# Nanobody mutations against a cupin domain

The target, a cupin type-2 domain-containing protein: MVARSDDRGSDPDTGVCKVSTHTDLPGPMHKLSSEVDGDVPAGMSLSVYDMPGGDRPVVPVEISHWSLAPGADSGDDEHGVRELWLIAAGRGEMTCGGRRLEVAAGDVVSIEPSQPHRLVNSGNQPVEVFSVWWTG

The starting nanobody: QVQLQESGGGLVQAGGSLRLSCAASGTILSLLGMGWYRQAPGKQREWVAGISSNGSATYADFVKGRFTISRDNAKNTVFLQMNSLKPEDTAVYYCNRDGPPGIRGAYPWGKGTQVTVSS

In silico complex, binder last:
């Protein structure tokens, strides 16, 4: 498989030791790239954005975009970081900490640390969500 | 390449204690939120505990004060002290980043360390 733009491993004479947290930005603005994570339940898709700063983040959050096809279920998840769900499209039923909440496009939901959470798309349109959480 | 290596598991009687270690190479754990996970046979991997870069700890409900997550930044290591162990705690334990799906996939899972609690 092709290494990323900078596989380091290699020839010392190239002079490129990739130790940079502030290089390679393509100008004053740009769309962030993302990496697909295929280890998700059926009917779900998930990509995690590559945040600026590499190993030393200059943006103090991380972001993913995920979606659920009609009838799909995200499954339970749980973690210590605080997370926000920004519902970009569609609607669904969220369960968090044993409580239920209907969500729809335009909603922003705060998920407290350590609370189990899950989204089910019982509708007939995709549900699109951006997740934002802190790396620290 | 980030590599995570878990150790410290073993066989212990109910009520006993174990201390797990997670050593990392290729990354600086002190900049990261880290977590412990476990997977029993036939079950999905589940979150156990997390520790932020600032040292704040969080725990799954089933822990109920029996486990303590901690970190030693000088050794680039995260620990899980497990006390009052129960047969239900029998599982392979793994460390990885603490966070939603996708962030855990950014690092390869280690082999884990087996914890077996006999009654």
């Amino acid at each position: 498989m092709v290494a990323r733009s900078d596989d380091r491993g290699s020839d010392p004479d190239t002079g490129v030791c990739k130790v940079s947290t502030h290089t390679d930005l393509p100008g004053p603005m740009h769309k962030l790239s993302s990496e697909v994570d295929g280890d998700v339940p059926a009917g779900m898709s998930l990509s995690v954005y590559d945040m600026p700063g590499g190993d030393r983040p200059v943006v103090p959050v991380e972001i993913s975009h995920w979606s659920l096809a009609p009838g799909a279920d995200s499954g339970d998840d749980e973690h210590g970081v605080r997370e926000l769900w920004l519902i970009a499209a569609g609607r669904g039923e969220m369960t968090c900490g044993g409580r239920r909440l209907e969500v729809a496009a335009g909603d922003v939901v705060s998920i407290e640390p350590s609370q189990p959470h899950r989204l089910v798309n019982s509708g007939n349109q995709p549900v699109e969500v951006f997740s934002v959480w802190w790396t620290g | 390449q980030v590599q995570l290596q878990e150790s410290g598991g073993g066989l212990v009687q109910a009520g006993g204690s174990l201390r797990l270690s997670c050593a990392a190479s290729g990354t600086i754990l002190s900049l990261l939120g880290m977590g412990w996970y476990r997977q029993a046979p036939g079950k999905q991997r589940e979150w156990v505990a997390g520790i932020s870069s600032n040292g704040s700890a969080t725990y799954a409900d089933f822990v109920k004060g029996r486990f303590t997550i901690s970190r030693d930044n000088a050794k680039n290591t995260v620990f899980l002290q497990m006390n009052s162990l129960k047969p239900e705690d029998t599982a392979v334990y793994y460390c990885n980043r603490d966070g939603p799906p996708g962030i855990r996939g950014a690092y390869p899972w280690g082999k884990g360390t087996q914890v077996t609690v006999s009654s």

The site centres on the target's D77–V81 loop and the strand residues E62, E83 and W133. The binder's CDR3 makes most of the contacts, while its framework W47 rests against target E78, H79, G80 and S114. Numbering is sequential along each chain rather than by an antibody scheme.

All structures and binding effects here are computed, not measured. Each design mutates the template, the best nanobody so far.

## 1. Positions 31 and 99

L to F at position 31 (CDR1) replaces a residue grazing target D55. G to V at 99 (CDR3) replaces one grazing target H79 and V81. Is predicted affinity enhanced, reduced or unchanged?

Result: Greatly reduced. F31 packs against target R56 and P57, while V99 adds only glancing contacts with target E62 and W133. These contacts do not explain the loss.

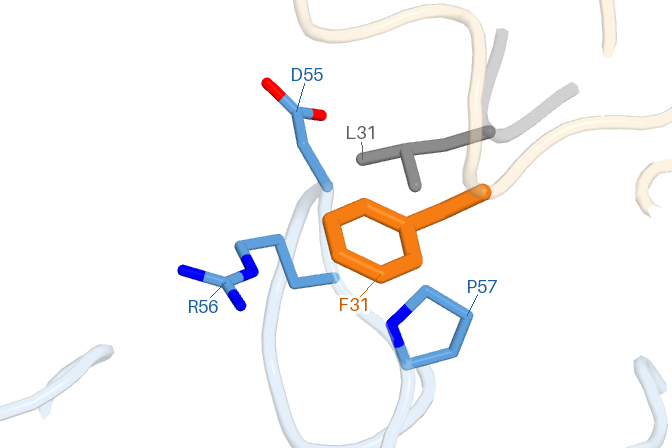
L to F at 31 near target D55, R56 and P57, with old side chains gray, new ones orange and target residues blue. The close-ups each come from a single predicted structure, whose polar contacts are dashed; only those that persist from model to model count as bonds in the text.

## 2. Positions 99, 100 and 103

CDR3 takes G to L at position 99, P to A at 100 and I to Y at 103. P100 lies against target H79, E83 and W133, and I103 also meets W133. Is modelled binding preserved, improved or reduced?

Result: Sharply reduced, with no reliable binding pose. Changing both partners of target W133 may spoil the fit, though position 99 could also be responsible.

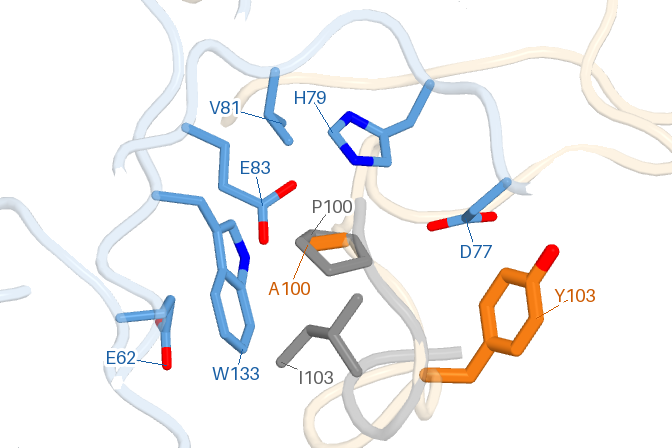
P to A at 100 and I to Y at 103, near target H79, E83 and W133.

## 3. Positions 54 and 98

N to R at position 54 (CDR2) changes a residue without lasting contacts. D to T at 98 (CDR3) changes one hydrogen-bonded to the backbone of target G80 and V81. Should binding be tighter, looser or the same?

Result: Predicted to be much looser, with no dependable pose. Threonine probably cannot reproduce the carboxylate's hold on that backbone.

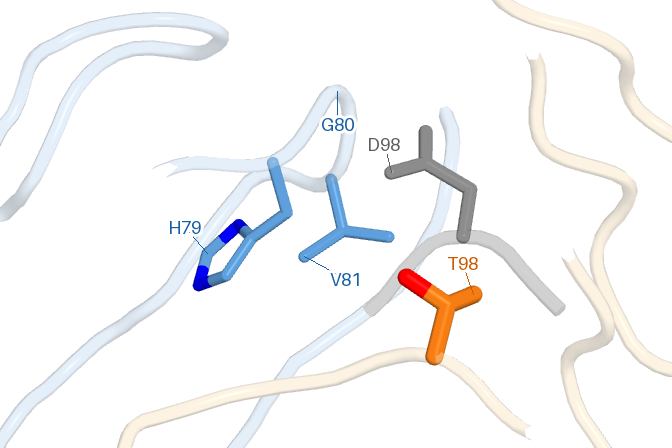
D to T at 98, near target H79, G80 and V81.

## 4. Positions 58 and 98

T to M at position 58 (CDR2), which touches target G80, accompanies D to N at 98, that backbone's partner. How does predicted affinity change?

Result: It falls steeply, and the pose is uncertain. Asparagine keeps aspartate's shape without its charge, so charge may matter, although M58 is another suspect.

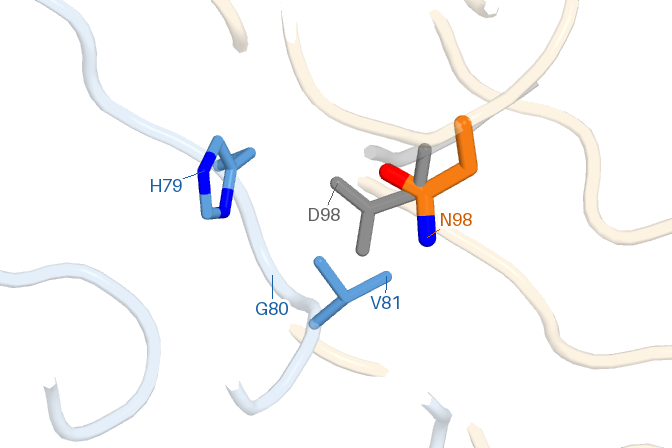
D to N at 98, near target H79, G80 and V81.

## 5. Positions 54 and 58

N to Y at position 54, which has no regular partner, joins T to Y at 58, beside target G80. Is modelled binding preserved?

Result: No, it is greatly reduced, and no convincing pose emerges. Two aromatic rings may be too bulky for this part of CDR2.

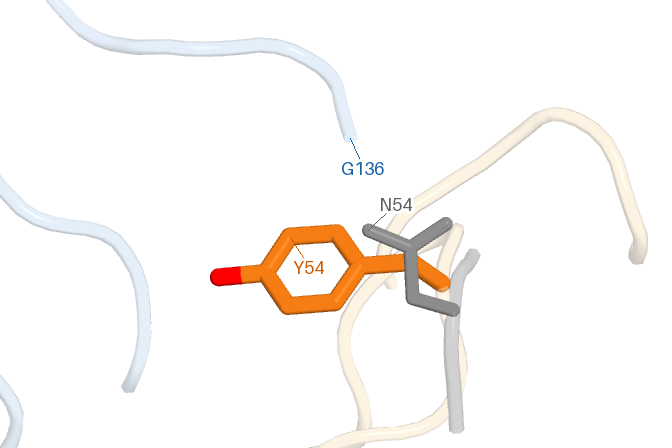
N to Y at 54, overlaid on the template's pose near target G136.

## 6. Positions 58 and 99

T to I at position 58, against target G80, comes with G to Q at 99, close to target H79 and V81. Tighter, looser or the same?

Result: Much looser in the prediction, without a trustworthy pose. Both side chains grow beside the same target loop, perhaps crowding it.

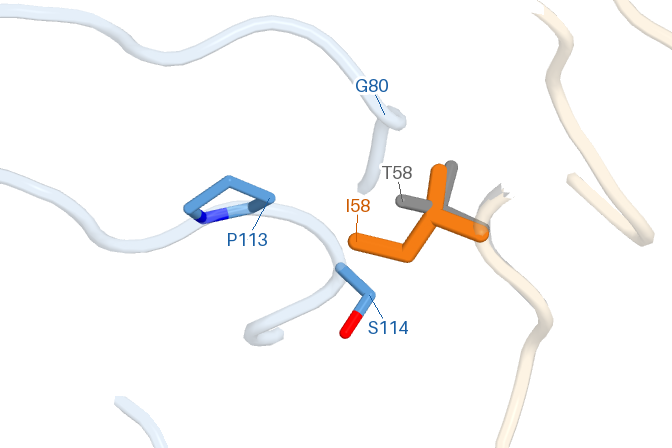
T to I at 58, overlaid on the template's pose near target G80, P113 and S114.

## 7. Positions 31, 54 and 101

The mutations are L to F at position 31, N to S at 54 and P to R at 101 (CDR3). L31 skims target D55, N54 lacks a partner, and P101 leans on target D77. Is predicted affinity enhanced, reduced or unchanged?

Result: Enhanced, and this becomes the template. R101 packs against target P41 and L46, hydrogen-bonds to the backbone of target S74, and bonds to target D77 through its own backbone. F31 meets target R56 and P57, and S54 brushes target G136.

Arginine's long stem and polar tip plausibly suit this mixed surface, but no mutation is isolated. F31's presence here casts suspicion on V99 in design 1.

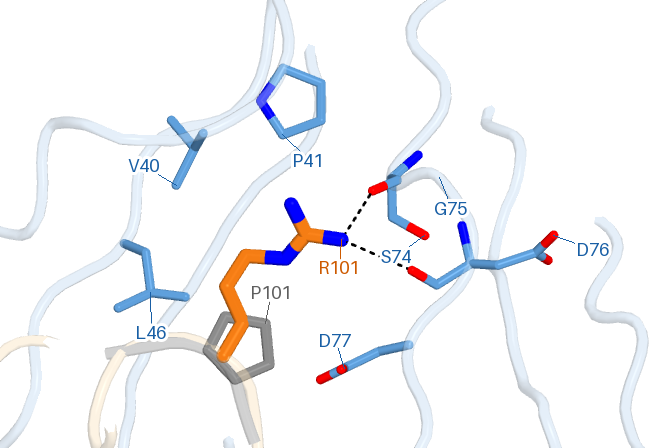
P to R at 101, near target P41, L46, S74 and D77.

## 8. Positions 97 and 100

R to H at position 97 (CDR3) alters a salt bridge with target E62. P to M at 100 alters packing against target H79, V81, E83 and W133. Is modelled binding preserved, improved or reduced?

Result: Greatly reduced. H97 makes only a hydrogen bond to E62, and M100 shifts toward target W66 and S131, keeping W133. Binder R101 and G102 also lose contacts, suggesting that CDR3 is displaced.

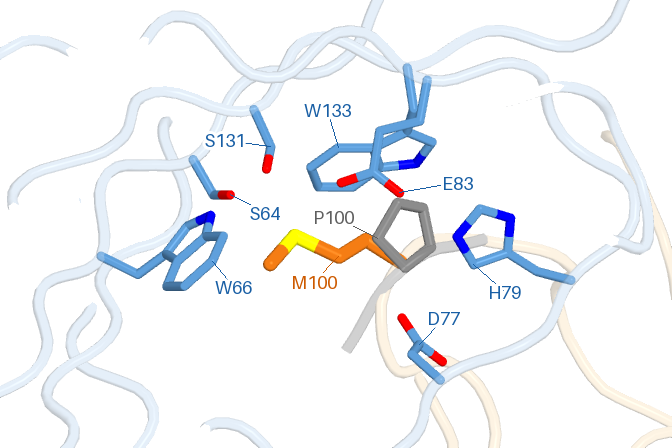
P to M at 100, near target W66, H79, E83, S131 and W133.

## 9. Positions 97 and 104

CDR3 takes R to E at position 97 and R to I at 104. These arginines pair with target E62 and D77, respectively. What is the verdict on predicted binding?

Result: Looser. E97 only grazes target T135, and I104 finds no stable partner. Losing both salt bridges to this acidic surface is the likely cost.

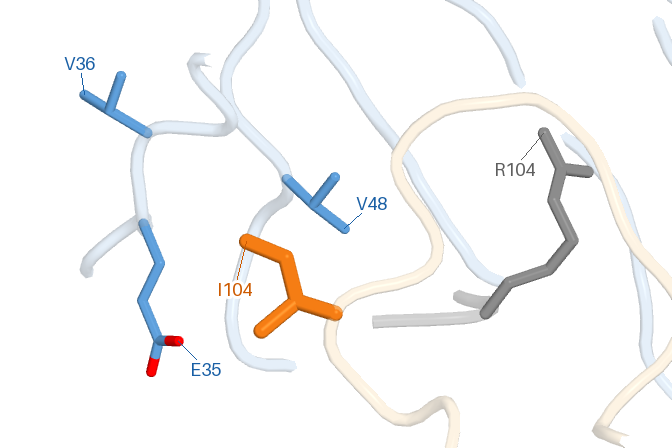
R to I at 104, with the old binder overlaid on the new pose, near target E35, V36 and V48.

## 10. Positions 27, 97 and 99

T to E at position 27 (CDR1) changes a noncontacting residue. It comes with R to P at 97, target E62's partner, and G to K at 99, near target H79 and V81. How does predicted affinity change?

Result: It drops sharply. E27 and P97 make no lasting contacts. K99 takes over the E62 salt bridge, apparently without compensating for a disturbed CDR3.

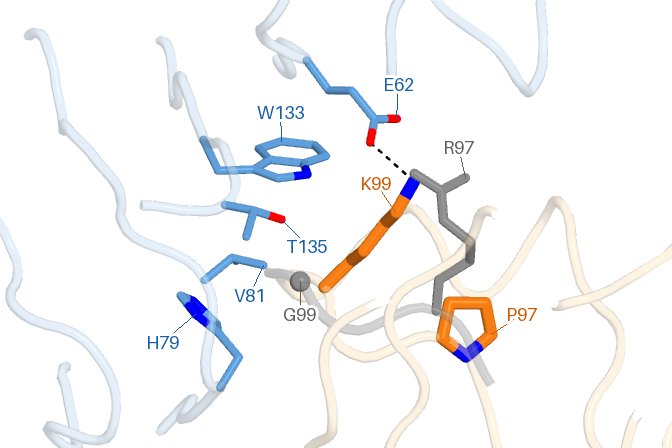
G to K at 99 and R to P at 97, near target E62, H79 and V81.

## 11. Positions 33 and 58

G to A at position 33 (CDR1), just touching target T135, joins T to V at 58, against target G80. Is modelled binding preserved, improved or reduced?

Result: Improved, and both mutations enter the template. A33 packs against T135, V58 adds target P113 and S114, and binder S52 now meets target G136. Small nonpolar groups seem to fill shallow gaps, although their separate contributions are unknown.

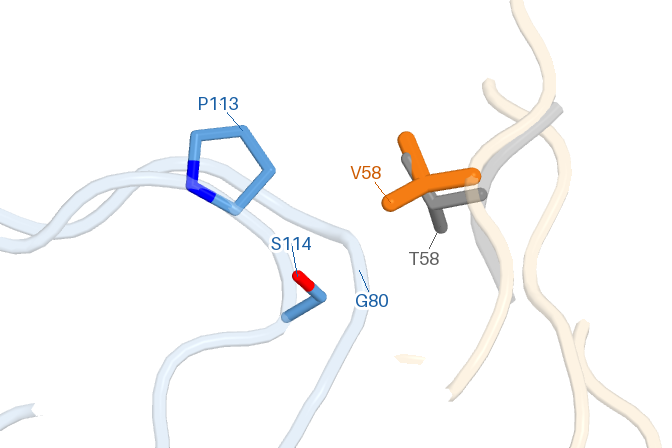
T to V at 58, near target G80, P113 and S114.

## 12. Positions 104 and 106

CDR3 takes R to K at position 104, salt-bridged to target D77, and A to T at 106, which has no steady contact. Tighter, looser or the same?

Result: Predicted to be tighter, so both are carried forward. K104 keeps the salt bridge and adds a hydrogen bond to the backbone of target E78. That bond may explain the gain, though T106, still without a partner, could act indirectly.

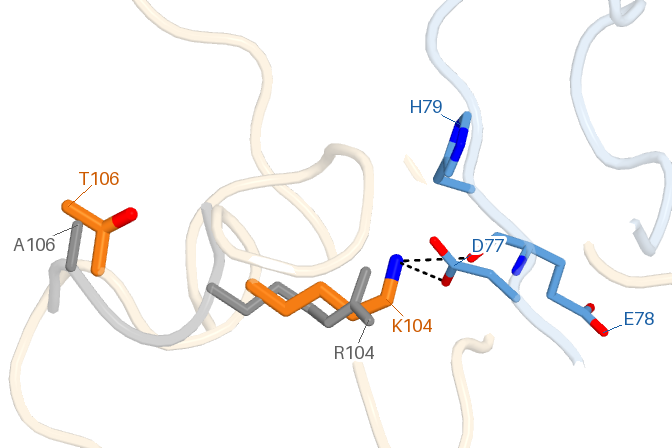
R to K at 104 and A to T at 106, near target D77, E78 and H79.

## 13. Positions 28 and 97

I to L at position 28 (CDR1), against target R56, accompanies R to K at 97, paired with target E62. Is predicted affinity enhanced, reduced or unchanged?

Result: About unchanged, so the template stays. L28 touches R56 more lightly, and K97 retains the salt bridge. Positive charge seems to matter more at 97 than exact shape.

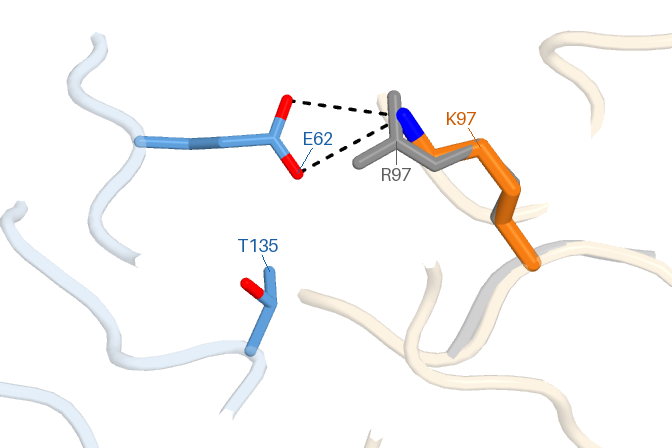
R to K at 97, near target E62 and T135.

## 14. Positions 33, 52 and 54

A to Y at position 33, against target T135, comes with S to V at 52 and S to G at 54. These CDR2 serines touch target G136, S54 only lightly. Is modelled binding preserved?

Result: No, it is reduced. Y33 adds target V81, but V52 and G54 lose contact, and binder S53 loses its hydrogen bonds to T135's backbone. The larger residues may push CDR2 away.

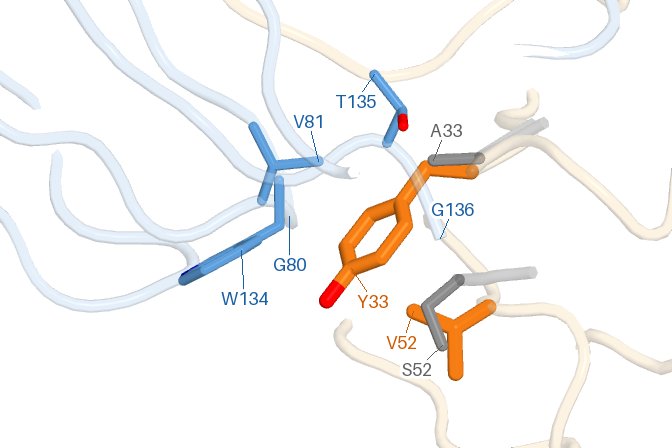
A to Y at 33 and S to V at 52, near target V81, T135 and G136.

## 15. Positions 33 and 99

A to P at position 33, against target T135, joins G to V at 99, skimming target H79 and V81. What is the verdict on predicted binding?

Result: Looser. P33 adds target V81 and V99 grazes target W133, but binder F31, S52 and S53 each lose a contact. The new packing seems to come at the expense of CDR1 and CDR2's fit.

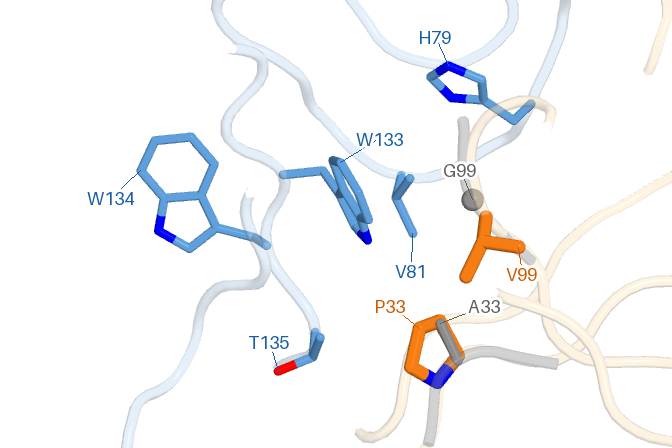
A to P at 33 and G to V at 99, near target V81, W133 and T135.

## 16. Positions 98 and 99

D to I at position 98, bonded to the backbone of target G80 and V81, accompanies G to H at 99, near target H79. How does predicted affinity change?

Result: It falls steeply, leaving no credible pose. Isoleucine's side chain cannot hydrogen-bond, and histidine may crowd the loop.

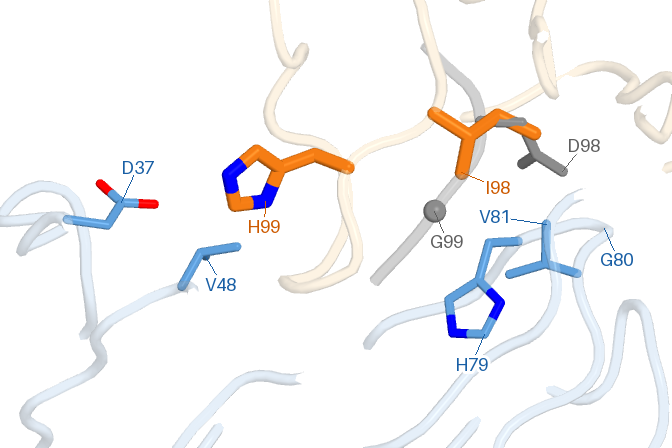
D to I at 98 and G to H at 99, overlaid on the template's pose near target H79, G80 and V81.

## 17. Positions 52 and 100

S to T at position 52, against target G136, joins P to W at 100, against target H79, E83 and W133. Is modelled binding preserved, improved or reduced?

Result: Greatly reduced, with no reliable pose. Tryptophan probably overfills proline's niche, though T52 may contribute.

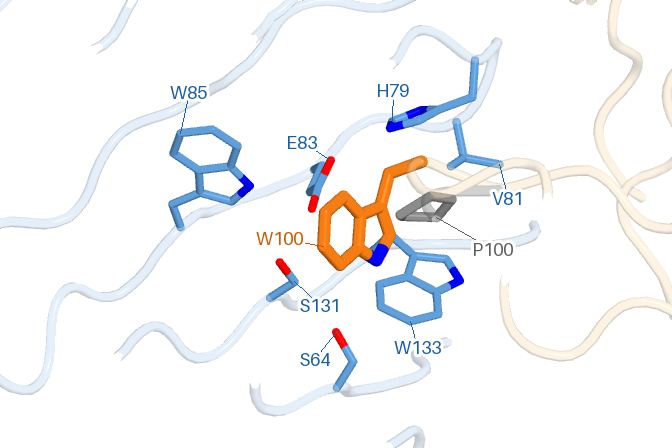
P to W at 100, overlaid on the template's pose near target H79, E83 and W133.

## 18. Positions 98 and 103

D to G at position 98 changes the partner of target H79, G80 and V81. I to T at 103 changes a contact with target W133. Tighter, looser or the same?

Result: Looser in the prediction. T103 still meets W133, but G98 only brushes V81. The missing hydrogen bonds to the target backbone are a likely cause.

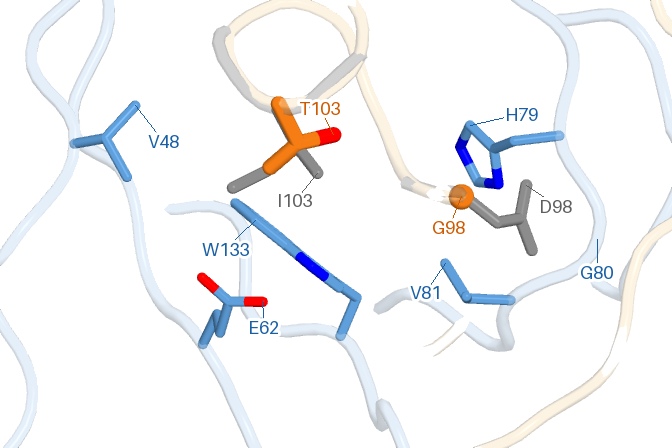
D to G at 98 and I to T at 103, near target G80, V81 and W133.

## What this target wants

Design 12 is the best overall, with a confidently modelled interface and predicted binding far better than the start. It carries F31, A33, S54, V58, R101, K104 and T106.

Its sequence: QVQLQESGGGLVQAGGSLRLSCAASGTILSFLAMGWYRQAPGKQREWVAGISSSGSAVYADFVKGRFTISRDNAKNTVFLQMNSLKPEDTAVYYCNRDGPRGIKGTYPWGKGTQVTVSS

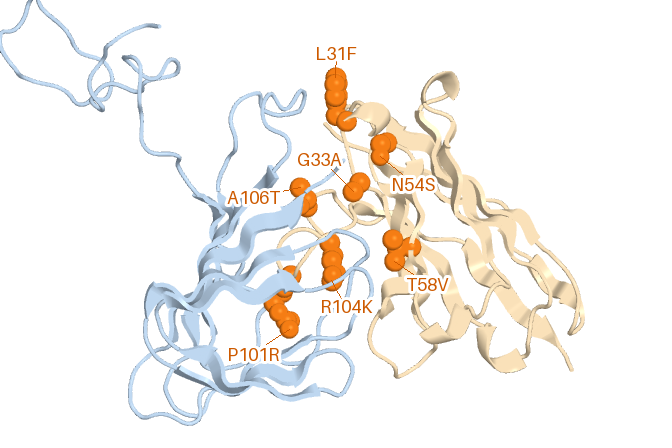
The final complex, with the target pale blue, the binder pale orange and side chains that differ from the start as orange spheres.

The predictions favor positive charges at binder positions 97 and 104, facing target E62 and D77, with either arginine or lysine at 97. They favor D98 against the target's G80–V81 backbone, glycine at 99, and compact P100 with nonpolar I103 against target W133. Arginine at 101 suits the mixed surface formed by target P41, M44, L46 and the S74–D77 loop.

Around CDR3, the favored design keeps W47 against the target loop and sets an aromatic F31 against target R56 and P57. It uses small residues at 33 and 52–54 near target T135 and G136, and valine at 58 against target G80, P113 and S114.

The predictions argue against replacing D98, G99 or P100, removing the positive charges, or adding further bulk at 33, 52, 54 or 58. Because every design combines mutations, these preferences are inferred from patterns rather than established one residue at a time.